# Substitutions in an antibody Fv against a cupin domain

The surface covered by the binder was a patch of strands and loops on a cupin type-2 domain-containing protein from the Patescibacteria group. Glutamates and arginines lay there beside a few hydrophobic side chains.

Target: MQVIRLHDLPQVPASHENQKDPSVLKQILLRREDLALGRIQMINWAILLPGKSFRLHSHEDMEEVFIILGGKAEITVGEEKELLMKGDVVVIPERSIHTMKNVTAKAVTYLVIGIARERGGKTVIV

Starting Fv: VH: QVQLQQSGAELMKPGASVKISCKATGYDFEVNYMEWVKQRPGHGLEWIGEIQPLFGKTNYNEKFKGKATFTADTSSNTAYMQLSSLTSEDSAVYYCARLYIGIKYYELYWGQGTSVTVSS VL: DIKMTQSPSSMYASLGERVTITCKASQDIKNLLSWFQQKPGKSPKTLIYRATNLADGVPSRFSGSGSGQDYSLTISSLEYEDMGIYYCLQLYDAPLTFGSGTKLEIK

Modelled complex:
């Protein structure tokens, strides 16, 4: 049995952030190396800070699943926009150019699951 | 309302270089891909490659590495393809095409084409 | 590279006839397939995206079907304006690859 305790994990800026003032903080729950089977590349606990948005980016050969655990956020994928709240799930296609904006004064908490095309697929482009 | 306006026909000599432009209107240039396609009679359609204008990231078909070079100017919403060391094999109609990748939609929109003729 | 085998290469059909064009991919392309039409001297026009979805402004007599490796474009009732060359294109993996085309002529 493997147990990951969130409170034991360091909080770091998300890898796609280039600025000193990050909009997203993450704790890495699982990496591909922590899993024996499947195509999951990572599972992260992420926090989008109040009033912030992350930079437009895309991932080659990986789709992402965002699961909103708390707060409200506007996701933009290409030119399509959706308002997400607690319990909502969005699947972000590989190569799609996307961003998310926290439209509230509270942090948005969400899970990020990266899923590769194939076992041993290409790494994430940030 | 999506429009891709390509530069005009080119008559070129062997060994020269040509640069084809593709001006985009009616969509967000930076959050889409620009594809380049070659069409010759009897040889069908061939994908040359693509550029992502926001990141400047290119992906070339191996057959066209060293032949084609992509650039994009986000201030003018214009993509460019340069073909170098032209031969008669490069005589073709060249298309740009916008590839949109979203949650619901995954679509191509085509330019009008640019004829390149390489004379002997 | 993913090979797209398109058939037939050409066909004649009558007005009002049901027409079906097929493409077979050399591997599963996860429905990332486009159908487009090209008329002589004109730019290509996308008809179908993601195998089954009708592009905006395309007449409802056009439809796409299939999954995995096997895909079809159907024109339910042929009209004179439907004359031209039809292509499939897989968008799943680079290099993006095209079917060889189907020339559709009206008797």
């Amino acid at each position: 049995m493997q147990v990951i305790r969130l409170h034991d994990l360091p909080q770091v800026p998300a890898s796609h952030e280039n600025q000193k003032d990050p909009s997203v903080l993450k704790q890495i729950l699982l990496r591909r190396e922590d899993l024996a089977l499947g195509r999951i590349q990572m599972i992260n606990w992420a926090i989008l800070l109040p009033g912030k948005s992350f930079r437009l980016h895309s991932h080659e050969d990986m789709e992402e699943v965002f699961i909103i655990l708390g707060g409200k956020a506007e996701i933009t994928v290409g030119e399509e926009k959706e308002l997400l709240m607690k319990g909502d799930v969005v699947v972000i296609p590989e190569r799609s150019i996307h961003t998310m904006k926290n439209v509230t004064a509270k942090a948005v908490t969400y899970l990020v699951i990266g899923i590769a095309r194939e076992r041993g697929g290409k790494t994430v482009i940030v | 309302q999506v429009q891709l306006q390509q530069s005009g026909a080119e008559l070129m000599k062997p060994g020269a270089s040509v640069k084809i432009s593709c001006k985009a209107t009616g969509y967000d240039f930076e959050v889409n891909y620009m594809e380049w396609v070659k069409q010759r009679p009897g040889h069908g359609l061939e994908w040359i490659g693509e550029i992502q204008p926001l990141f400047g990231k290119t992906n070339y078909n191996e057959k066209f590495k060293g032949k084609a070079t992509f650039t994009a100017d986000t201030s003018s919403n214009t993509a460019y393809m340069q073909l170098s060391s032209l031969t008669s094999e490069d005589s073709a109609v060249y298309y740009c095409a916008r590839l949109y990748i979203g949650i619901k939609y995954y679509e191509l929109y085509w330019g009008q084409g640019t004829s390149v003729t390489v004379s002997s | 590279d993913i090979k797209m085998t398109q058939s037939p290469s050409s066909m004649y059909a009558s007005l009002g006839e049901r027409v079906t064009i097929t493409c077979k991919a050399s591997q599963d392309i996860k429905n990332l397939l486009s159908w487009f039409q090209q008329k002589p001297g004109k730019s290509p026009k996308t008809l179908i995206y993601r195998a089954t979805n009708l592009a905006d402004g395309v007449p409802s007599r056009f439809s796409g079907s299939g999954s995995g490796q096997d895909y079809s474009l159907t024109i339910s009732s042929l009209e004179y304006e439907d004359m031209g060359i039809y292509y499939c294109l897989q968008l799943y993996d680079a290099p993006l690859t095209f079917g060889s085309g189907t020339k559709l002529e009206i008797k």

Heavy and light chain residues carry the prefixes H: and L:, and target residues carry none. Numbering is sequential along each chain. All structures and outcomes here came from computational prediction, not from an assay. Each design was made from the running best and compared with it.

## Design 1

The substitution was I to T at position H:103, in CDR-H3, where isoleucine packed against V77 and its backbone hydrogen-bonded to E80. In the model, this appeared to impair binding. No reliable pose emerged, but the smaller, more polar threonine probably covered V77 less well.

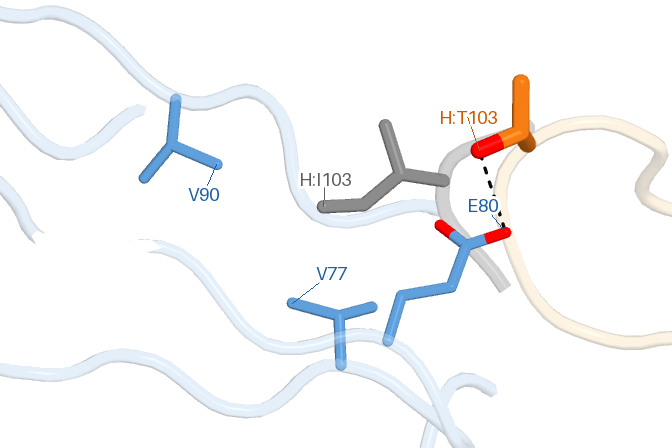
I to T at position H:103 near V77, E80 and V90, with the old side chain gray, the new one orange and target residues blue. Here and below, any dashes link polar atoms that lie close in one sampled model; the text follows the consensus of the predictions, so the two can differ.

## Design 2

L to Y at position H:54 replaced a CDR-H2 leucine resting on L56. The variant was predicted to lower affinity. Tyrosine kept that contact and also reached V126, so the contacts did not explain the decline.

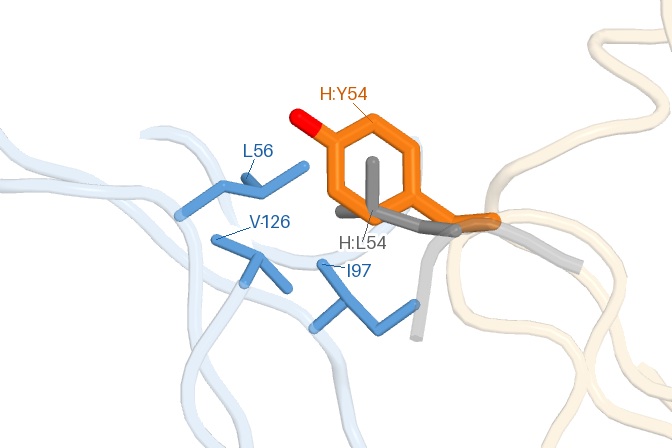
L to Y at position H:54, with L56, I97 and V126.

## Design 3

This design combined D to S at position H:28, V to D at H:31 and Y to R at H:100. H:D28 had contacted E79, H:V31 had packed against L56, G78 and I97, and H:Y100 had lain along G78 to E80, making hydrogen bonds.

With these installed, the Fv was predicted to be a far inferior binder and could not be placed with confidence. An aspartate in a hydrophobic patch near E79 was a plausible cause, though untested alone.

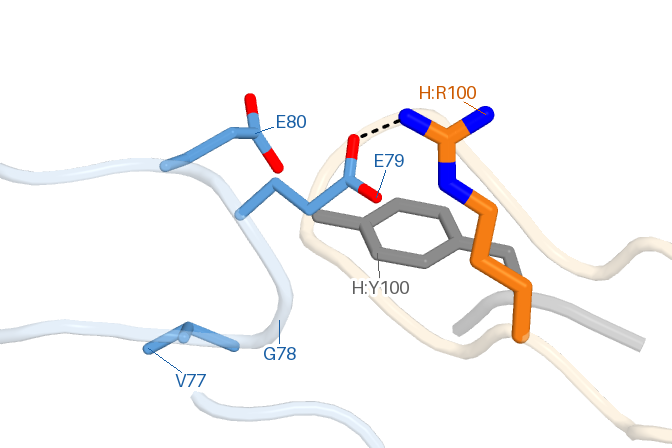
Y to R at position H:100, with V77, G78, E79 and E80.

## Design 4

I to L at position H:103 changed the branching of the side chain on V77. Predicted affinity moved upward, and this became the running best. Leucine kept the V77 contact and backbone hydrogen bond while adding packing against E80, and H:I101 now met P93. Since the two isomers are similarly hydrophobic, shape probably made the difference.

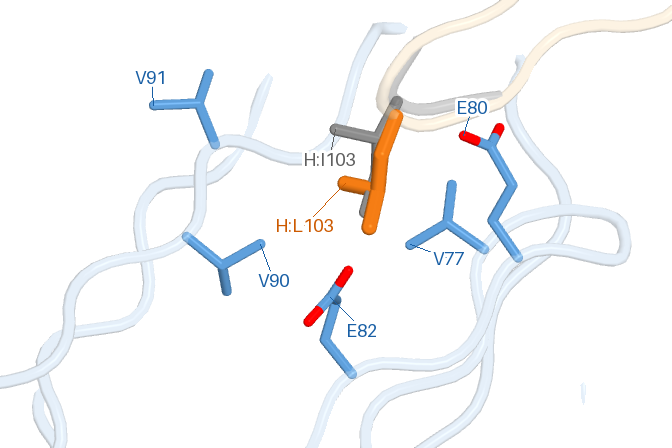
I to L at position H:103, with V77, E80, E82, V90 and V91.

## Design 5

CDR-H3 received L to E at position H:99, G to A at H:102 and Y to F at H:105. The old residues only grazed the target: H:L99 at R95, H:G102 at V77, E80 and P93, and H:Y105 at E80.

The modelled hold on the target was weaker. H:E99 formed a salt bridge with R95, H:A102 packed against V77 and E80, and H:F105 met P93. However, H:V31 left L56, H:Q52 left I97, and H:Y33 lost its hydrogen bond to R95. The new contacts may have come at the cost of the neighbouring loops' fit.

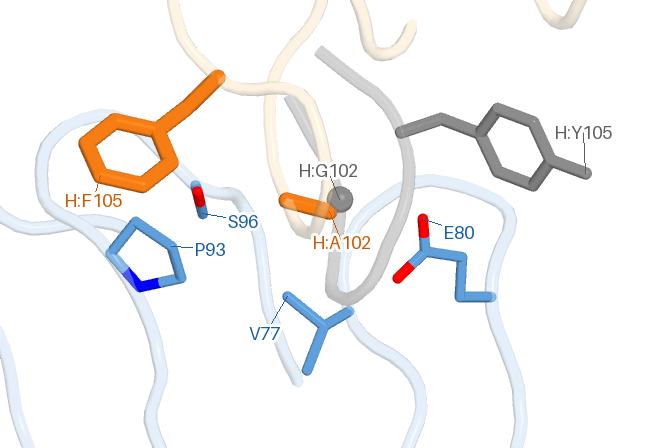
G to A at position H:102 and Y to F at H:105, with V77, E80, P93 and S96.

## Design 6

The substitutions were L to I at position H:99, I to V at H:101 and D to E at L:93. H:L99 had brushed R95, H:I101 had packed against P93, R95 and S96, and L:D93 had paired with R117.

Together they appeared to impair modelled binding severely, leaving no dependable pose. Each was chemically conservative, suggesting that length or branching mattered at one or more of these sites.

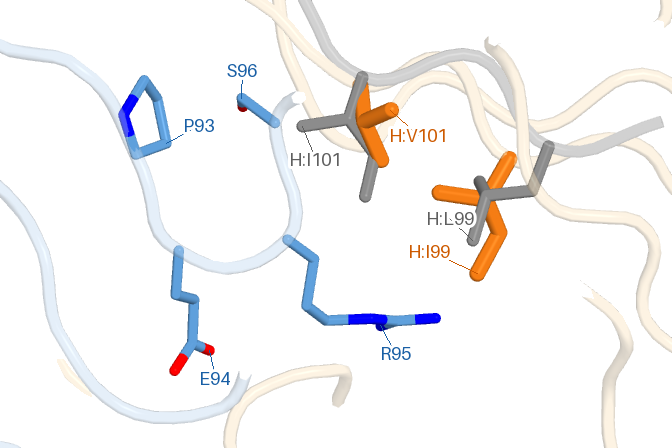
I to V at position H:101 and L to I at H:99, with P93, E94, R95 and S96.

## Design 7

L to I at position H:99 came with Y to H at H:105 and D to N at L:93. The first two sites had lightly touched R95 and E80, while the third bridged to R117.

The variant was predicted to lower affinity sharply, and its pose was uncertain. Asparagine removed the charge facing R117, but H:I99, shared with design 6, was also a suspect.

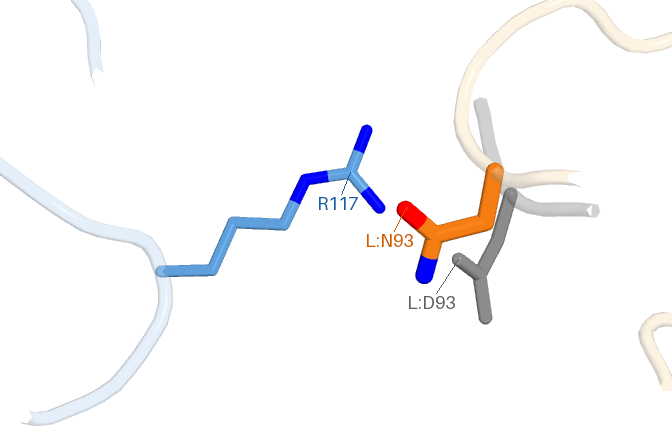
D to N at position L:93 beside R117, with the variant laid onto the earlier design's pose.

## Design 8

This design made Y to Q at position H:100, L to I at H:103 and Y to F at H:105. H:Y100 and H:L103 had together covered V77 to E80, with H:Y105 just reaching E80.

The result was a much poorer predicted binder with no trustworthy pose. Reverting H:103 undid the gain of design 4, and losing the H:100 ring may have added to the cost.

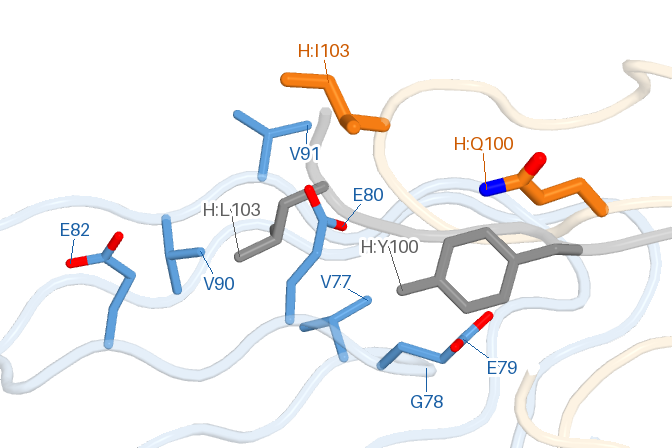
L to I at position H:103 and Y to Q at H:100, with V77, G78, E79, E80, E82, V90 and V91.

## Design 9

Y to R at position H:100 was joined by Y to G at L:92 and D to S at L:93. H:Y100 had packed along G78 to E80, and both CDR-L3 residues had held R117.

Predicted affinity hardly moved, and the running best stayed. H:R100 found no stable contact, and H:R98 lost its bridge to E79. L:G92 kept the backbone hydrogen bond to R117, which L:S93 only skimmed. New contacts from H:Y105 to E80 and H:Y106 to R95 may have compensated. Thus none of the three old side chains seemed indispensable.

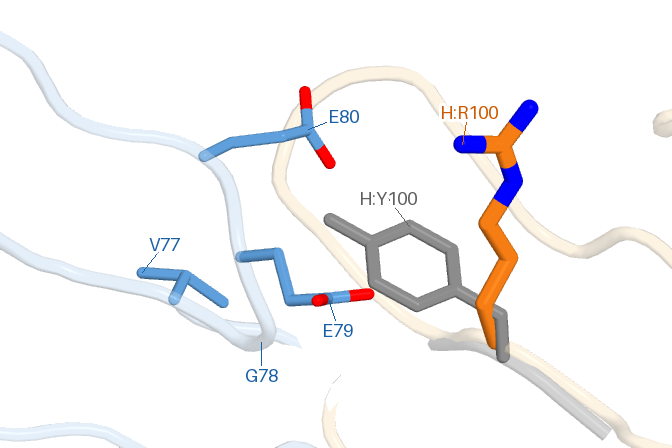
Y to R at position H:100, with V77, G78, E79 and E80.

## Design 10

Three side chains grew: V to M at position H:31, N to Q at H:32 and Y to W at H:105. H:V31 had sat against L56, G78 and I97, H:N32 had hydrogen-bonded to E79, and H:Y105 had grazed E80.

The computed hold was far weaker. H:Q32 kept its bond and H:W105 packed against E80, but H:M31 lost G78. H:D28 packing and the H:R98 bridge at E79 also vanished, as did a hydrogen bond from H:Y100 to V77. Added bulk probably disturbed the fit around E79.

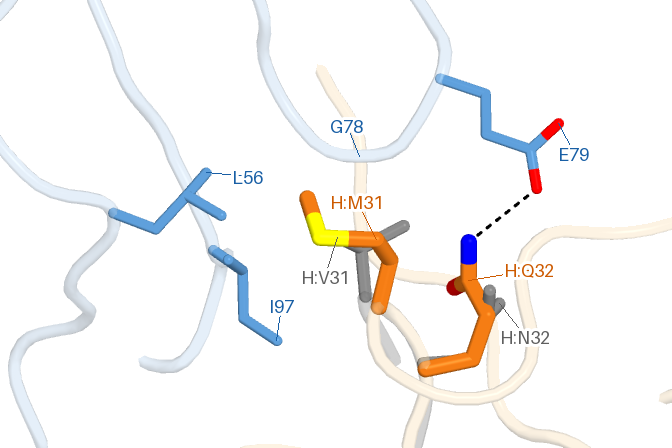
V to M at position H:31 and N to Q at H:32, with L56, G78, E79 and I97.

## Design 11

The substitutions were Y to R at position H:105, L to F at H:108 and L to K at L:32. Only H:Y105 had any contact, a marginal one with E80.

The set appeared to enhance modelled binding, and all three passed into the running best. L:K32 formed a salt bridge with E94, despite lying near the like-charged R117, and H:K104 gained one with E82. H:R105 remained marginal and H:F108 stayed off the target. Better charge pairing was the likely reason, though no single substitution could be credited.

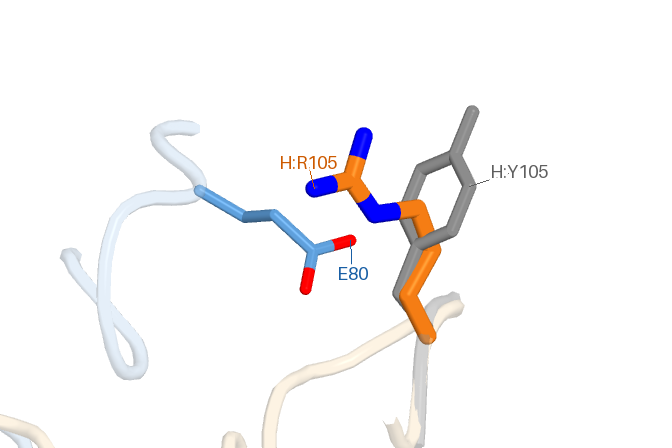
Y to R at position H:105, with E80.

## Design 12

This design combined E to R at position H:30, K to R at H:104 and N to T at L:53. H:E30 had brushed I97, H:K104 had bridged to E82 and hydrogen-bonded through its backbone to E80, and L:N53 had no lasting contact.

The variant was predicted to enhance affinity and became the running best. H:R104 kept both interactions and added packing against E82. H:R30 only skimmed L56, L:T53 stayed clear, and H:Y100 lost its hydrogen bond to the E80 backbone. Arginine's broad guanidinium group and the Fv's more positive charge may both have suited this glutamate-rich surface.

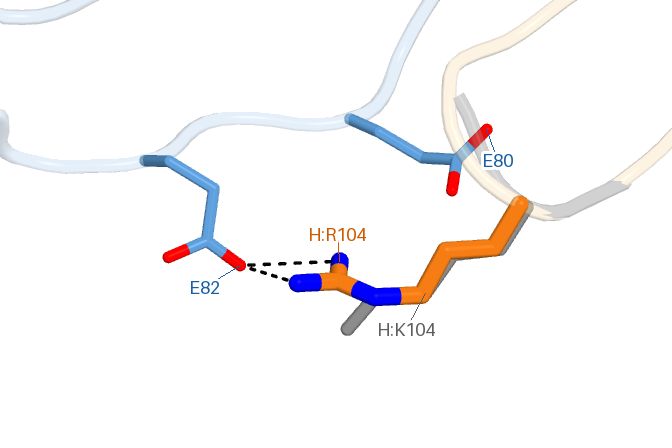
K to R at position H:104, with E80 and E82.

## Design 13

Consecutive CDR-H3 sites changed: L to R at position H:103, R to N at H:104 and R to N at H:105. These had respectively packed against V77 and E80, bridged to E82 and grazed E80.

With these in place, the Fv was a far inferior predicted binder without a convincing pose. Putting a charge against V77 while removing the partner of E82 probably mismatched both sites.

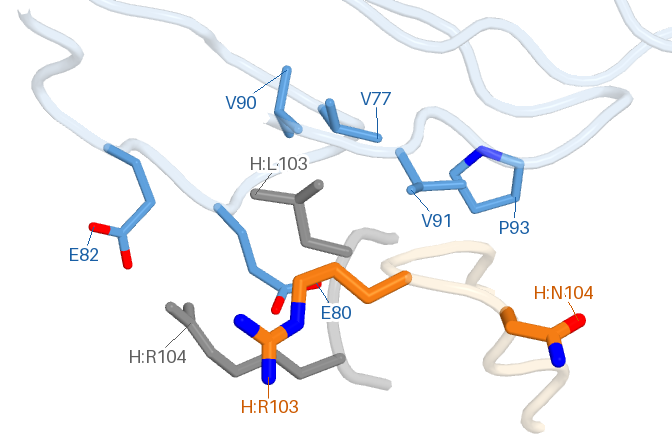
L to R at position H:103 and R to N at H:104, laid onto the earlier design's pose, with V77, E80, E82, V90, V91 and P93.

## Design 14

V to I at position H:31 came with Y to D at L:92 and D to Q at L:93. H:V31 had contacted L56, G78 and I97, L:Y92 had packed against R117, and L:D93 had bridged to it.

Computed affinity moved downward. L:D92 took over the R117 bridge but sat near the like-charged E94. H:I31 traded L56 for E79, with which H:D28 and H:N32 lost their hydrogen bonds. As in design 10, a larger residue at H:31 may have unsettled CDR-H1.

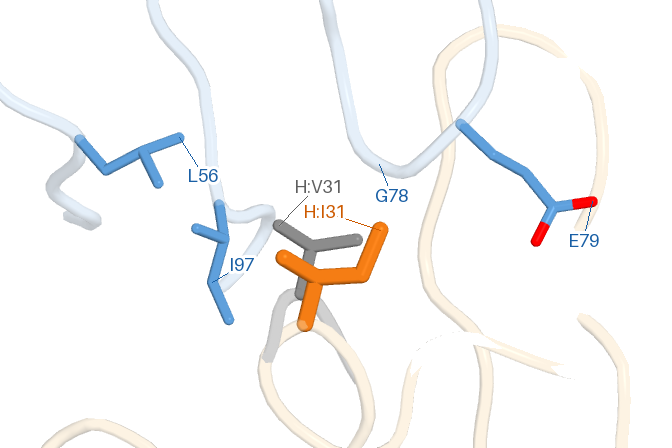
V to I at position H:31, with L56, G78, E79 and I97.

## Design 15

The substitutions were F to P at position H:55, R to K at H:98 and G to D at H:102. H:F55 had covered L56, H57 and I97, H:R98 had bridged to E79, and H:G102 had lain close to V77, E80 and P93.

The predicted hold was much weaker, and no pose was reliable. Lost aromatic packing and an aspartate near E80 were both plausible causes, but could not be separated.

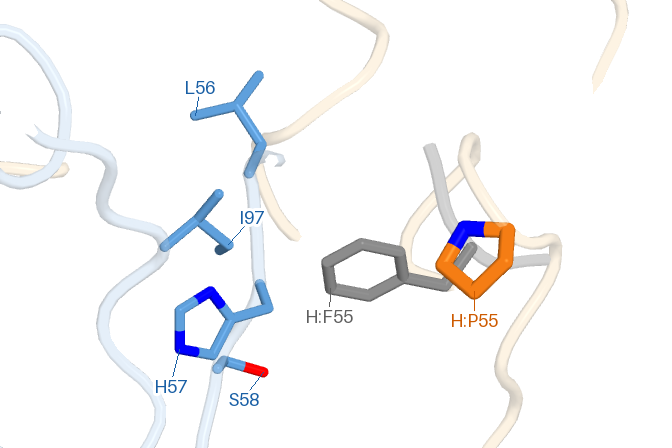
F to P at position H:55, laid onto the earlier design's pose, with L56, H57, S58 and I97.

## What the predictions favored

Design 12 was the overall best, predicted to bind far better than the start, with a moderately confident interface. It carried H:R30, H:L103, H:R104, H:R105, H:F108, L:K32 and L:T53.

Final Fv: VH: QVQLQQSGAELMKPGASVKISCKATGYDFRVNYMEWVKQRPGHGLEWIGEIQPLFGKTNYNEKFKGKATFTADTSSNTAYMQLSSLTSEDSAVYYCARLYIGLRRYEFYWGQGTSVTVSS VL: DIKMTQSPSSMYASLGERVTITCKASQDIKNKLSWFQQKPGKSPKTLIYRATTLADGVPSRFSGSGSGQDYSLTISSLEYEDMGIYYCLQLYDAPLTFGSGTKLEIK

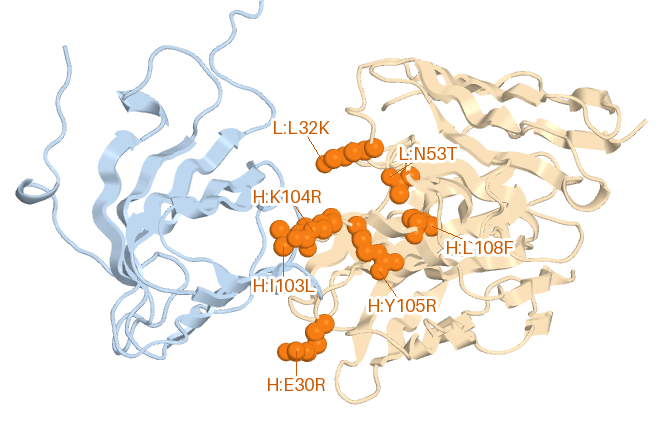
The final complex, with the target pale blue, the binder pale orange and side chains differing from the start as orange spheres.

The predictions favored hydrophobic side chains of fitting shape. The clearest case was H:103 against V77, where leucine beat isoleucine and threonine trailed both. The best design also kept a compact valine at H:31 and phenylalanine at H:55 over L56 and I97, leucine at H:54, and isoleucine at H:101 against P93.

Around these, they favored complementary charges: H:R104 at E82, L:K32 at E94, H:R98 at E79, H:K57 at E60 and H:E50 at R95. H:D28 and H:N32 hydrogen-bonded to E79, and H:Y33 to R95. H:Y100 along G78 to E80, and L:Y92 and L:D93 at R117, added contacts but could be replaced together with little predicted change.

The predictions argued against polar residues at H:103 and tyrosine at H:54. With less certainty, since these came in combinations, they also disfavored extra bulk or charge at H:31, substitutions at H:99 and H:102, and new contacts gained by disrupting those at E79.